Fitting a nanobody to YdeO

How can a binder grip a surface that mixes leucines and tyrosines with lysines and arginines? Greasy side chains favor burial, while charged ones need water or a partner. This is the problem posed by our target, the transcriptional regulator YdeO. Nothing here is measured: the structures are computed, and every binding outcome is inferred from them.

Target sequence: MLSVSGKVRNIVNMKLAHPWKLKDICDCLYISESLLKKKLKQEQTTFSQILLDARMQHAKNLIRVEGSVNKIAEQCGYASTSYFIYAFRKHFGNSPKRVSKEYRCQSHMGMNTGNTMNALAILLFANE

Starting nanobody: QVQLQESGGGLVQPGGSLRLSCAASGFTSSNYVMSWVRQAPGEGREWVSDITLSTGRTFYADSVKGRFTIARDNVKNTLYLLMDSLKSDDTAVYYCARPKEEDEVPTGEFDLHWGQGTQVTVSS

Numbering is sequential along each chain. Initially, binder Trp47 rests against target Tyr83 and Tyr86, binder Asp62 pairs with target Arg89, and the CDR3 loop reaches target Ser48 and Ser80. Each variant mutates the parent, the best design so far. Residues are the binder's unless assigned to the target.

Problem: Is a colleague right that proline in place of Asp50, phenylalanine in place of Gly108 and tyrosine in place of Glu109 weaken binding?

Solution: Yes, predicted binding is far poorer. In the parent, Asp50 in CDR2 hydrogen-bonds to target Tyr86 and forms a salt bridge with target Lys90, while Glu109 hydrogen-bonds to target Ser80. Removing both carboxylates may explain why no reliable pose emerges.

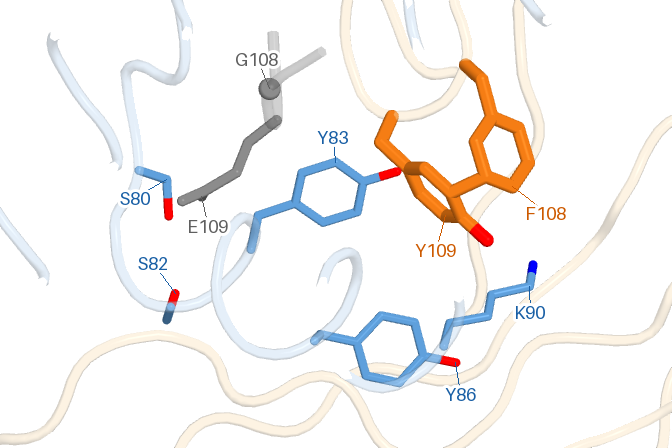
Tyr109 and Phe108 overlaid on the parent's pose near target Ser80 and Tyr83, with old side chains gray, new ones orange and target residues blue. The close-ups each come from a single predicted structure, whose polar contacts are dashed; the text follows the consensus of the predictions, so the two can differ.

Problem: What follows from isoleucine in place of Phe59, aspartate in place of Glu109 and tryptophan in place of Phe110?

Solution: Decline, predicted to be steep. The parent's Phe59 lies against target Tyr86, Arg89 and Lys90. Isoleucine may cover them poorly, and the shorter aspartate may miss target Ser80, but the new contacts are uncertain.

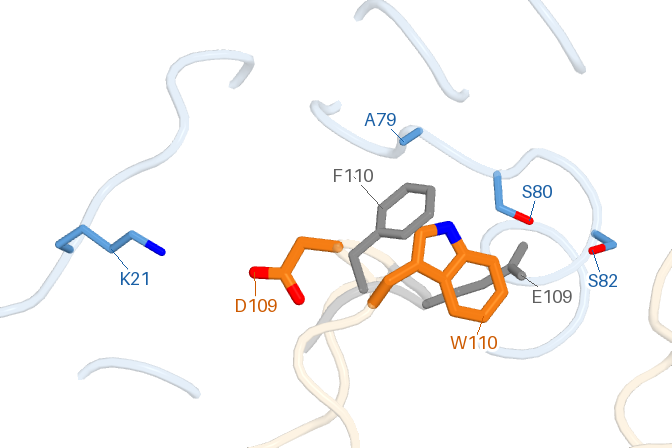
Trp110 and Asp109 overlaid near target Ala79 and Ser80.

Problem: Summarise the effect of glycine in place of Asp50, leucine in place of Phe59 and tyrosine in place of Thr107.

Solution: Greatly reduced predicted binding, without a dependable pose. Target Tyr86 and Lys90 lose both an acidic and an aromatic partner, though the added bulk at 107 could also matter.

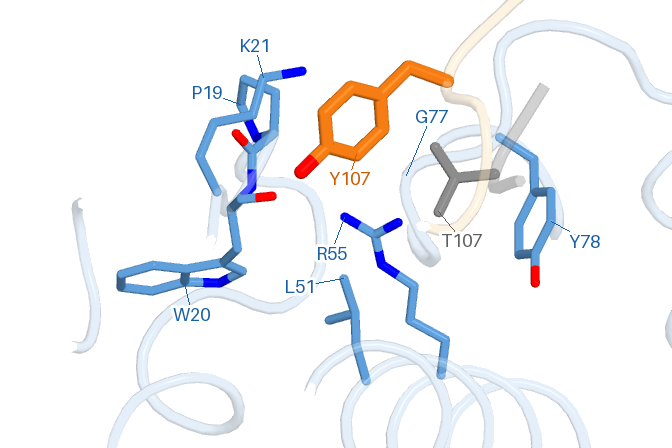
Tyr107 overlaid near target Arg55 and Tyr78.

Problem: Is affinity gained or lost with methionine in place of Phe59, glycine in place of Asp103 and isoleucine in place of Gly108?

Solution: Much predicted affinity is lost. Asp103 and Gly108 only graze the target in the parent, so the missing Phe59 ring or altered loop flexibility may be responsible. The variant's placement is too uncertain to tell.

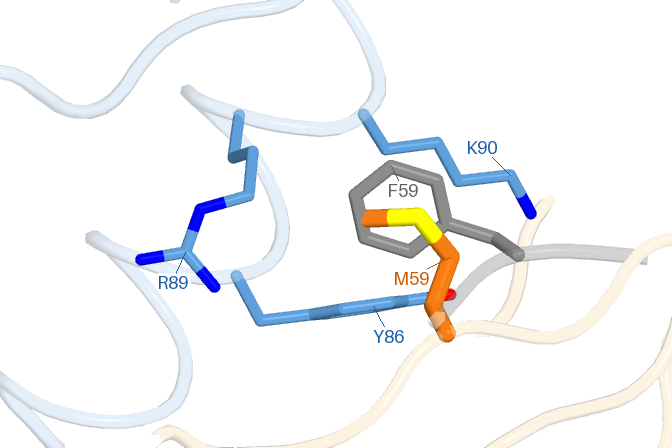
Met59 with target Tyr86, Arg89 and Lys90.

Problem: Are alanine in place of Val105 and alanine in place of Gly108 a gain or a loss?

Solution: A predicted gain, and this becomes the parent. Val105 touches target Ser48 and Leu52; Ala105 touches target Ser48 and Leu51, giving up a backbone hydrogen bond. Ala108 settles against target Ala79 and Ser80, where glycine has no side chain to offer.

The pose also shifts. Asp103, Pro106 and Thr107 now lean on target Leu22, Tyr83 and Tyr78 respectively, while Arg45 loses its hydrogen bond to target Ser82 and Asp50 some contact with target Tyr86. Better seating of CDR3 plausibly outweighs these losses, though neither mutation can be credited alone.

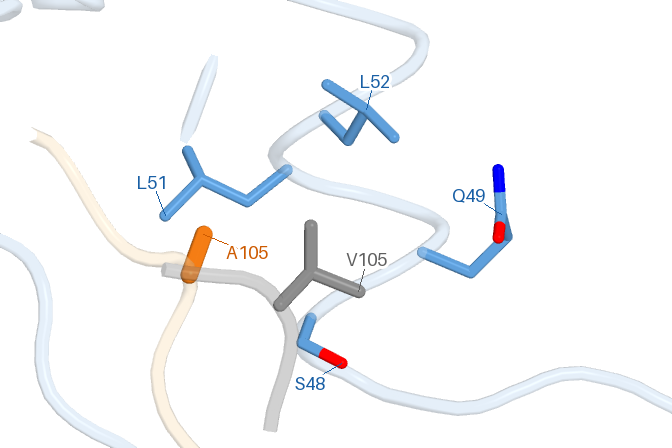
Ala105 with target Ser48, Leu51 and Leu52.

Problem: Is the target bound less tightly with lysine in place of Ser35, alanine in place of Pro106 and asparagine in place of Thr107?

Solution: Yes, far less tightly in the prediction, which finds no convincing pose. The parent's Pro106 meets target Tyr83, and Thr107 makes backbone-to-backbone hydrogen bonds with target Ala79 and Ser80. Proline's rigidity may hold that stretch in register.

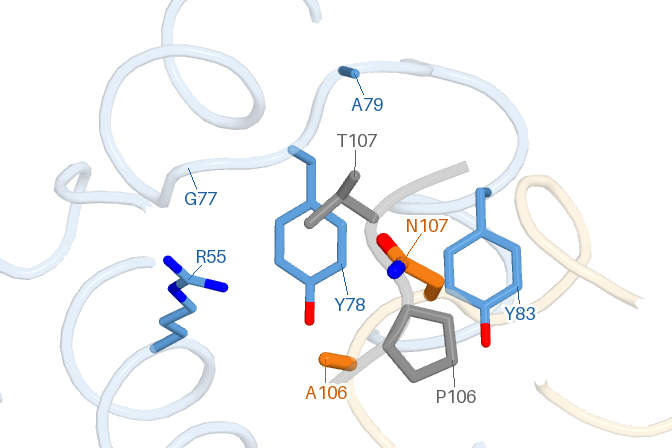
Asn107 and Ala106 overlaid near target Tyr78 and Tyr83.

Problem: Is it true that isoleucine in place of Thr52, asparagine in place of Glu104 and methionine in place of Ala105 weaken binding?

Solution: No, predicted binding is stronger, and all three carry forward. Met105 keeps alanine's contacts, extends to target Leu52, Arg55 and Tyr78, and restores the backbone hydrogen bond to target Ser48. Its flexible, nonpolar chain seems suited to this largely greasy patch.

Asn104 touches target Lys21 as glutamate does, but adds a hydrogen bond to the backbone of target Leu22. Position 52 makes no lasting contact either way. Elsewhere, Glu101 gains a salt bridge to target Lys21, Asp103 a backbone hydrogen bond to target Ser48, and Glu109 contact with target Tyr83, so the benefit may be shared.

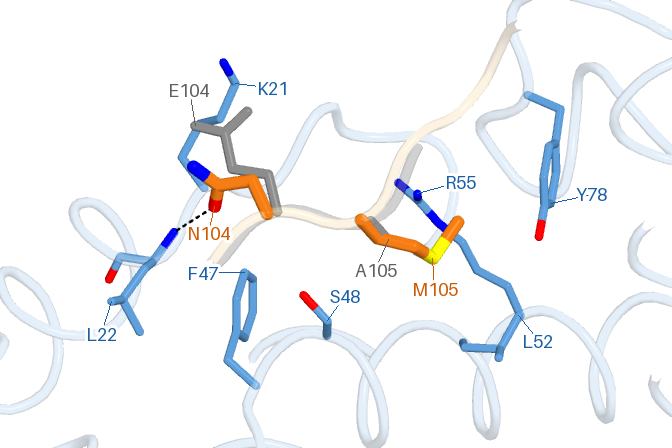
Met105 and Asn104 with target Lys21, Leu22, Leu52 and Tyr78.

Problem: What verdict describes the effect of leucine in place of Asp50 and leucine in place of Asp103?

Solution: Decline, and a large one as modelled. In the parent, these aspartates form salt bridges with target Lys90 and Lys37 respectively. Leucine is similar in size but uncharged, which may be why no clear pose survives.

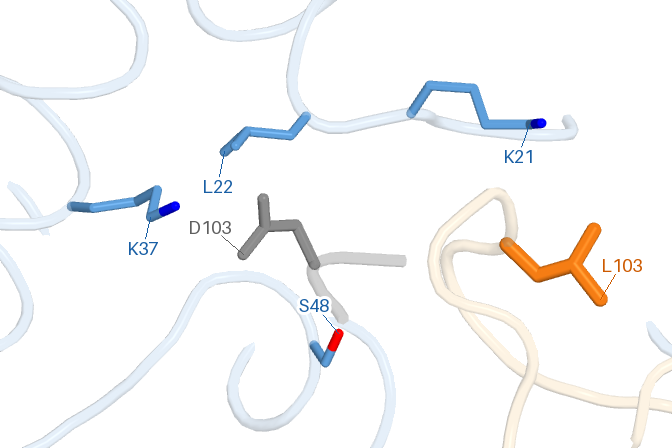
Leu103 overlaid near target Leu22 and Lys37.

Problem: Sum up the effect of threonine in place of Val33, asparagine in place of Ser35 and asparagine in place of Leu112.

Solution: Sharply reduced computed binding, with uncertain placement. The original residues merely brush target Lys90, Tyr86 and Tyr83 respectively, so the contacts do not explain this result.

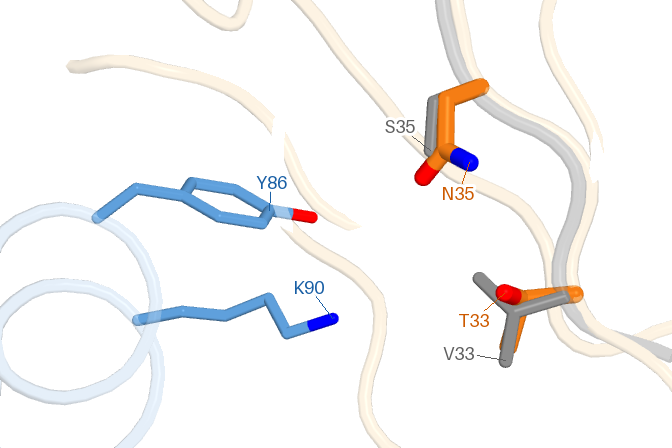
Thr33 and Asn35 overlaid near target Tyr86 and Lys90.

Problem: Does affinity rise or fall with arginine in place of Ser35, histidine in place of Asn104 and phenylalanine in place of Met105?

Solution: Predicted affinity falls steeply, leaving no trustworthy pose. A rigid ring may not follow methionine's path along target Leu51 and Leu52, and histidine may forfeit the hydrogen bond to target Leu22. Arginine also adds positive charge near a basic surface.

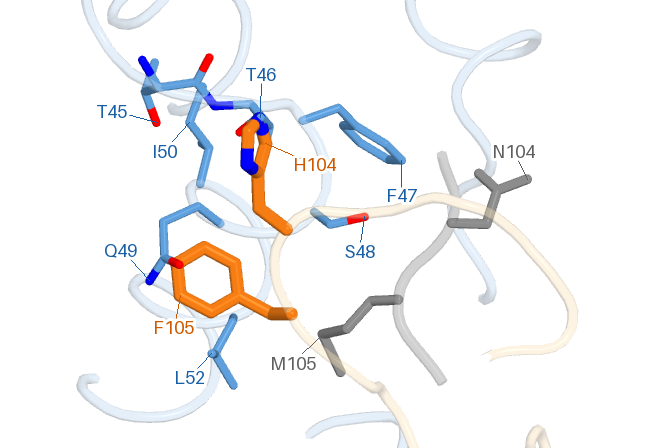
Phe105 and His104 overlaid near target Ser48 and Leu52.

Problem: Would you call histidine in place of Asp103, tyrosine in place of Pro106 and methionine in place of Glu109 a gain or a loss?

Solution: A heavy predicted loss. The new contacts are unclear, but the proline is gone, histidine offers target Lys37 no negative charge, and methionine cannot reproduce glutamate's hydrogen bonds to target Ser80 and Ser82.

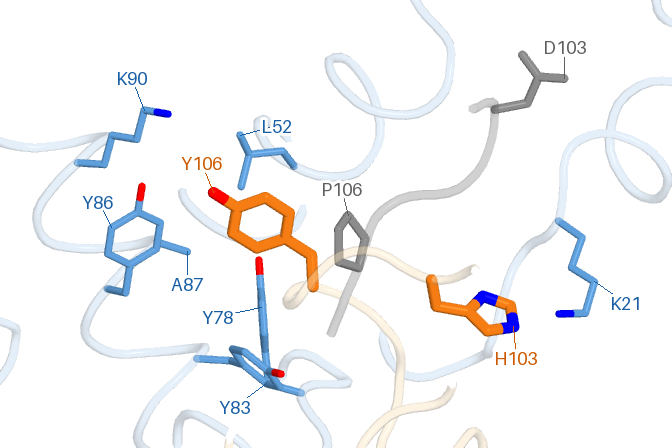
Tyr106 and His103 with target Lys21, Tyr78 and Tyr83.

Problem: Does the grip loosen with tyrosine in place of Met105 and tyrosine in place of Thr107?

Solution: Yes, it is predicted to loosen greatly, with no settled pose. Both parent residues already press against target Tyr78, so two large rings probably crowd this area.

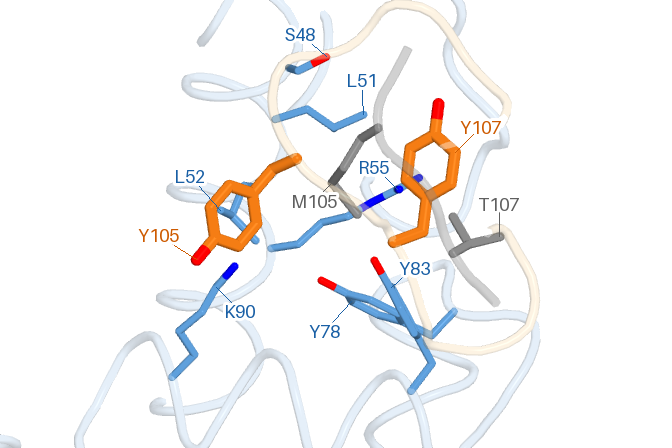
Tyr107 and Tyr105 overlaid near target Leu52, Arg55 and Tyr78.

Problem: A colleague expects poorer binding from asparagine in place of Asp103, alanine in place of Pro106 and isoleucine in place of Thr107. Do you agree?

Solution: Yes, modelled binding is much poorer. Asparagine keeps aspartate's shape without its charge for target Lys37, alanine offers target Tyr83 less surface, and isoleucine adds bulk beside target Tyr78. With the pose in doubt, any could contribute.

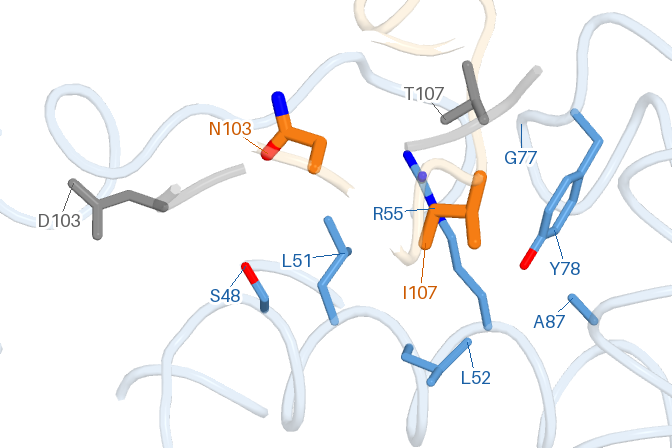
Ile107 and Asn103 with target Ser48, Arg55 and Tyr78.

Problem: Give a verdict on the effect of leucine in place of Asn31, aspartate in place of Phe59 and leucine in place of Ala108.

Solution: Decline, by a wide predicted margin. Asn31 hardly reaches the target, but Phe59 lies against target Lys90 and Ala108 against target Ala79. Aspartate's charge may not replace the ring's packing, or leucine may be too large; no reliable pose settles it.

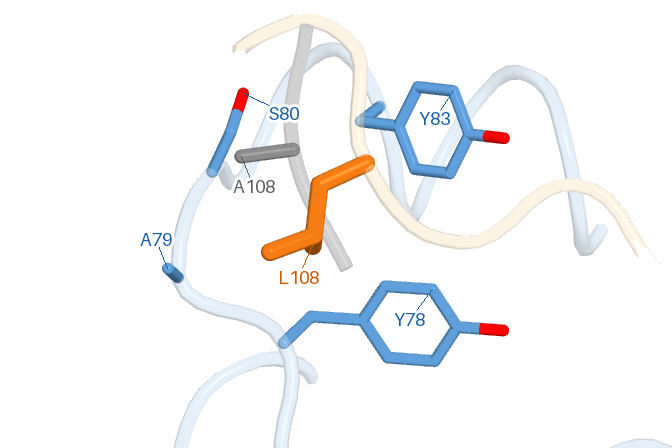
Leu108 overlaid near target Ala79 and Ser80.

Problem: Summarise the consequence of glutamate in place of Asp50, lysine in place of Pro106 and valine in place of Thr107.

Solution: Much reduced predicted binding, with the pose unresolved. The longer acid may miss target Tyr86, lysine removes the ring beside target Tyr83, and valine keeps threonine's shape but lacks its hydroxyl.

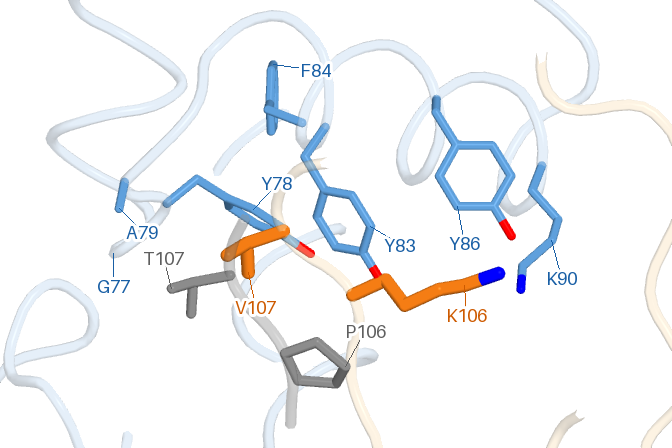
Val107 and Lys106 with target Tyr78, Ala79 and Tyr83.

Problem: Is affinity gained or lost with asparagine in place of Ser30, aspartate in place of Val33 and alanine in place of Phe110?

Solution: Predicted affinity is gained, and all three are kept. Where Val33 in CDR1 only skims target Lys90, Asp33 forms a salt bridge, taking over that role from Asp50. Position 30 stays out of steady contact, and Ala110 gives up phenylalanine's contact with target Ala79. A better-placed charge is a plausible cause, though it is not tested alone.

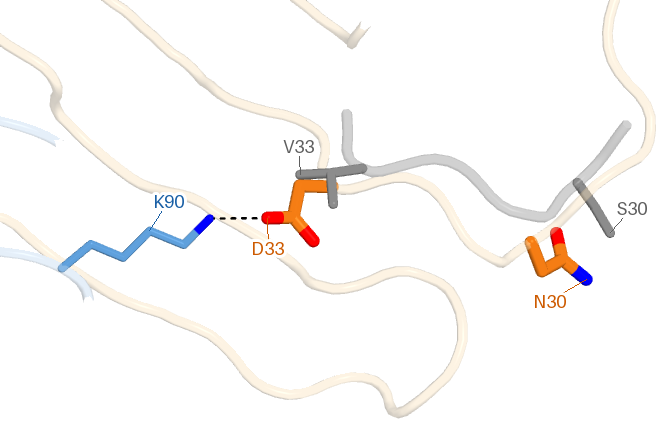
Asp33 and Asn30 with target Lys90.

This variant is the best overall, with far better predicted binding than the start. It carries Asn30, Asp33, Ile52, Asn104, Met105, Ala108 and Ala110.

Final sequence: QVQLQESGGGLVQPGGSLRLSCAASGFTSNNYDMSWVRQAPGEGREWVSDIILSTGRTFYADSVKGRFTIARDNVKNTLYLLMDSLKSDDTAVYYCARPKEEDNMPTAEADLHWGQGTQVTVSS

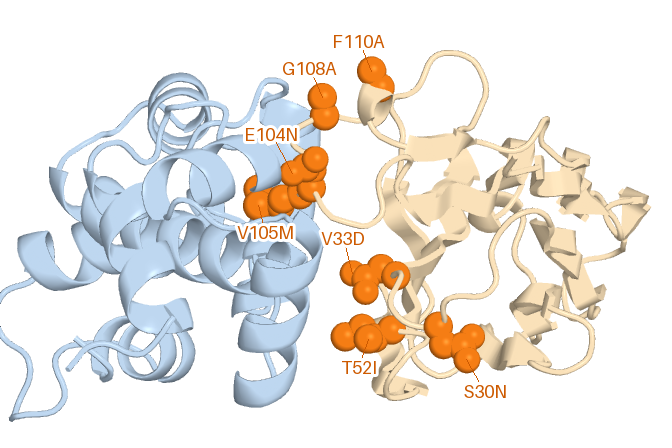
The final complex, with the target pale blue, the binder pale orange and side chains that differ from the start as orange spheres.

The predictions favor a closely fitted CDR3: flexible, nonpolar Met105 against target Leu51, Leu52 and Tyr78, then compact Pro106, Thr107 and Ala108 along target Tyr83, Tyr78 and Ala79. Asn104 and Glu109 flank this stretch with hydrogen bonds, while aromatic Trp47 and Phe59 cover target Tyr83, Tyr86 and Lys90.

They also favor acids facing the target's positive charges. Asp33, Asp62, Glu101 and Asp103 pair with target Lys90, Arg89, Lys21 and Lys37 respectively, and Asp50 hydrogen-bonds to target Tyr86. They disfavor aromatic rings at 105, bulk at 107 or 108, and replacing Asp50, Phe59, Asp103, Pro106 or Glu109, although each of these warnings rests on mutations made in combination.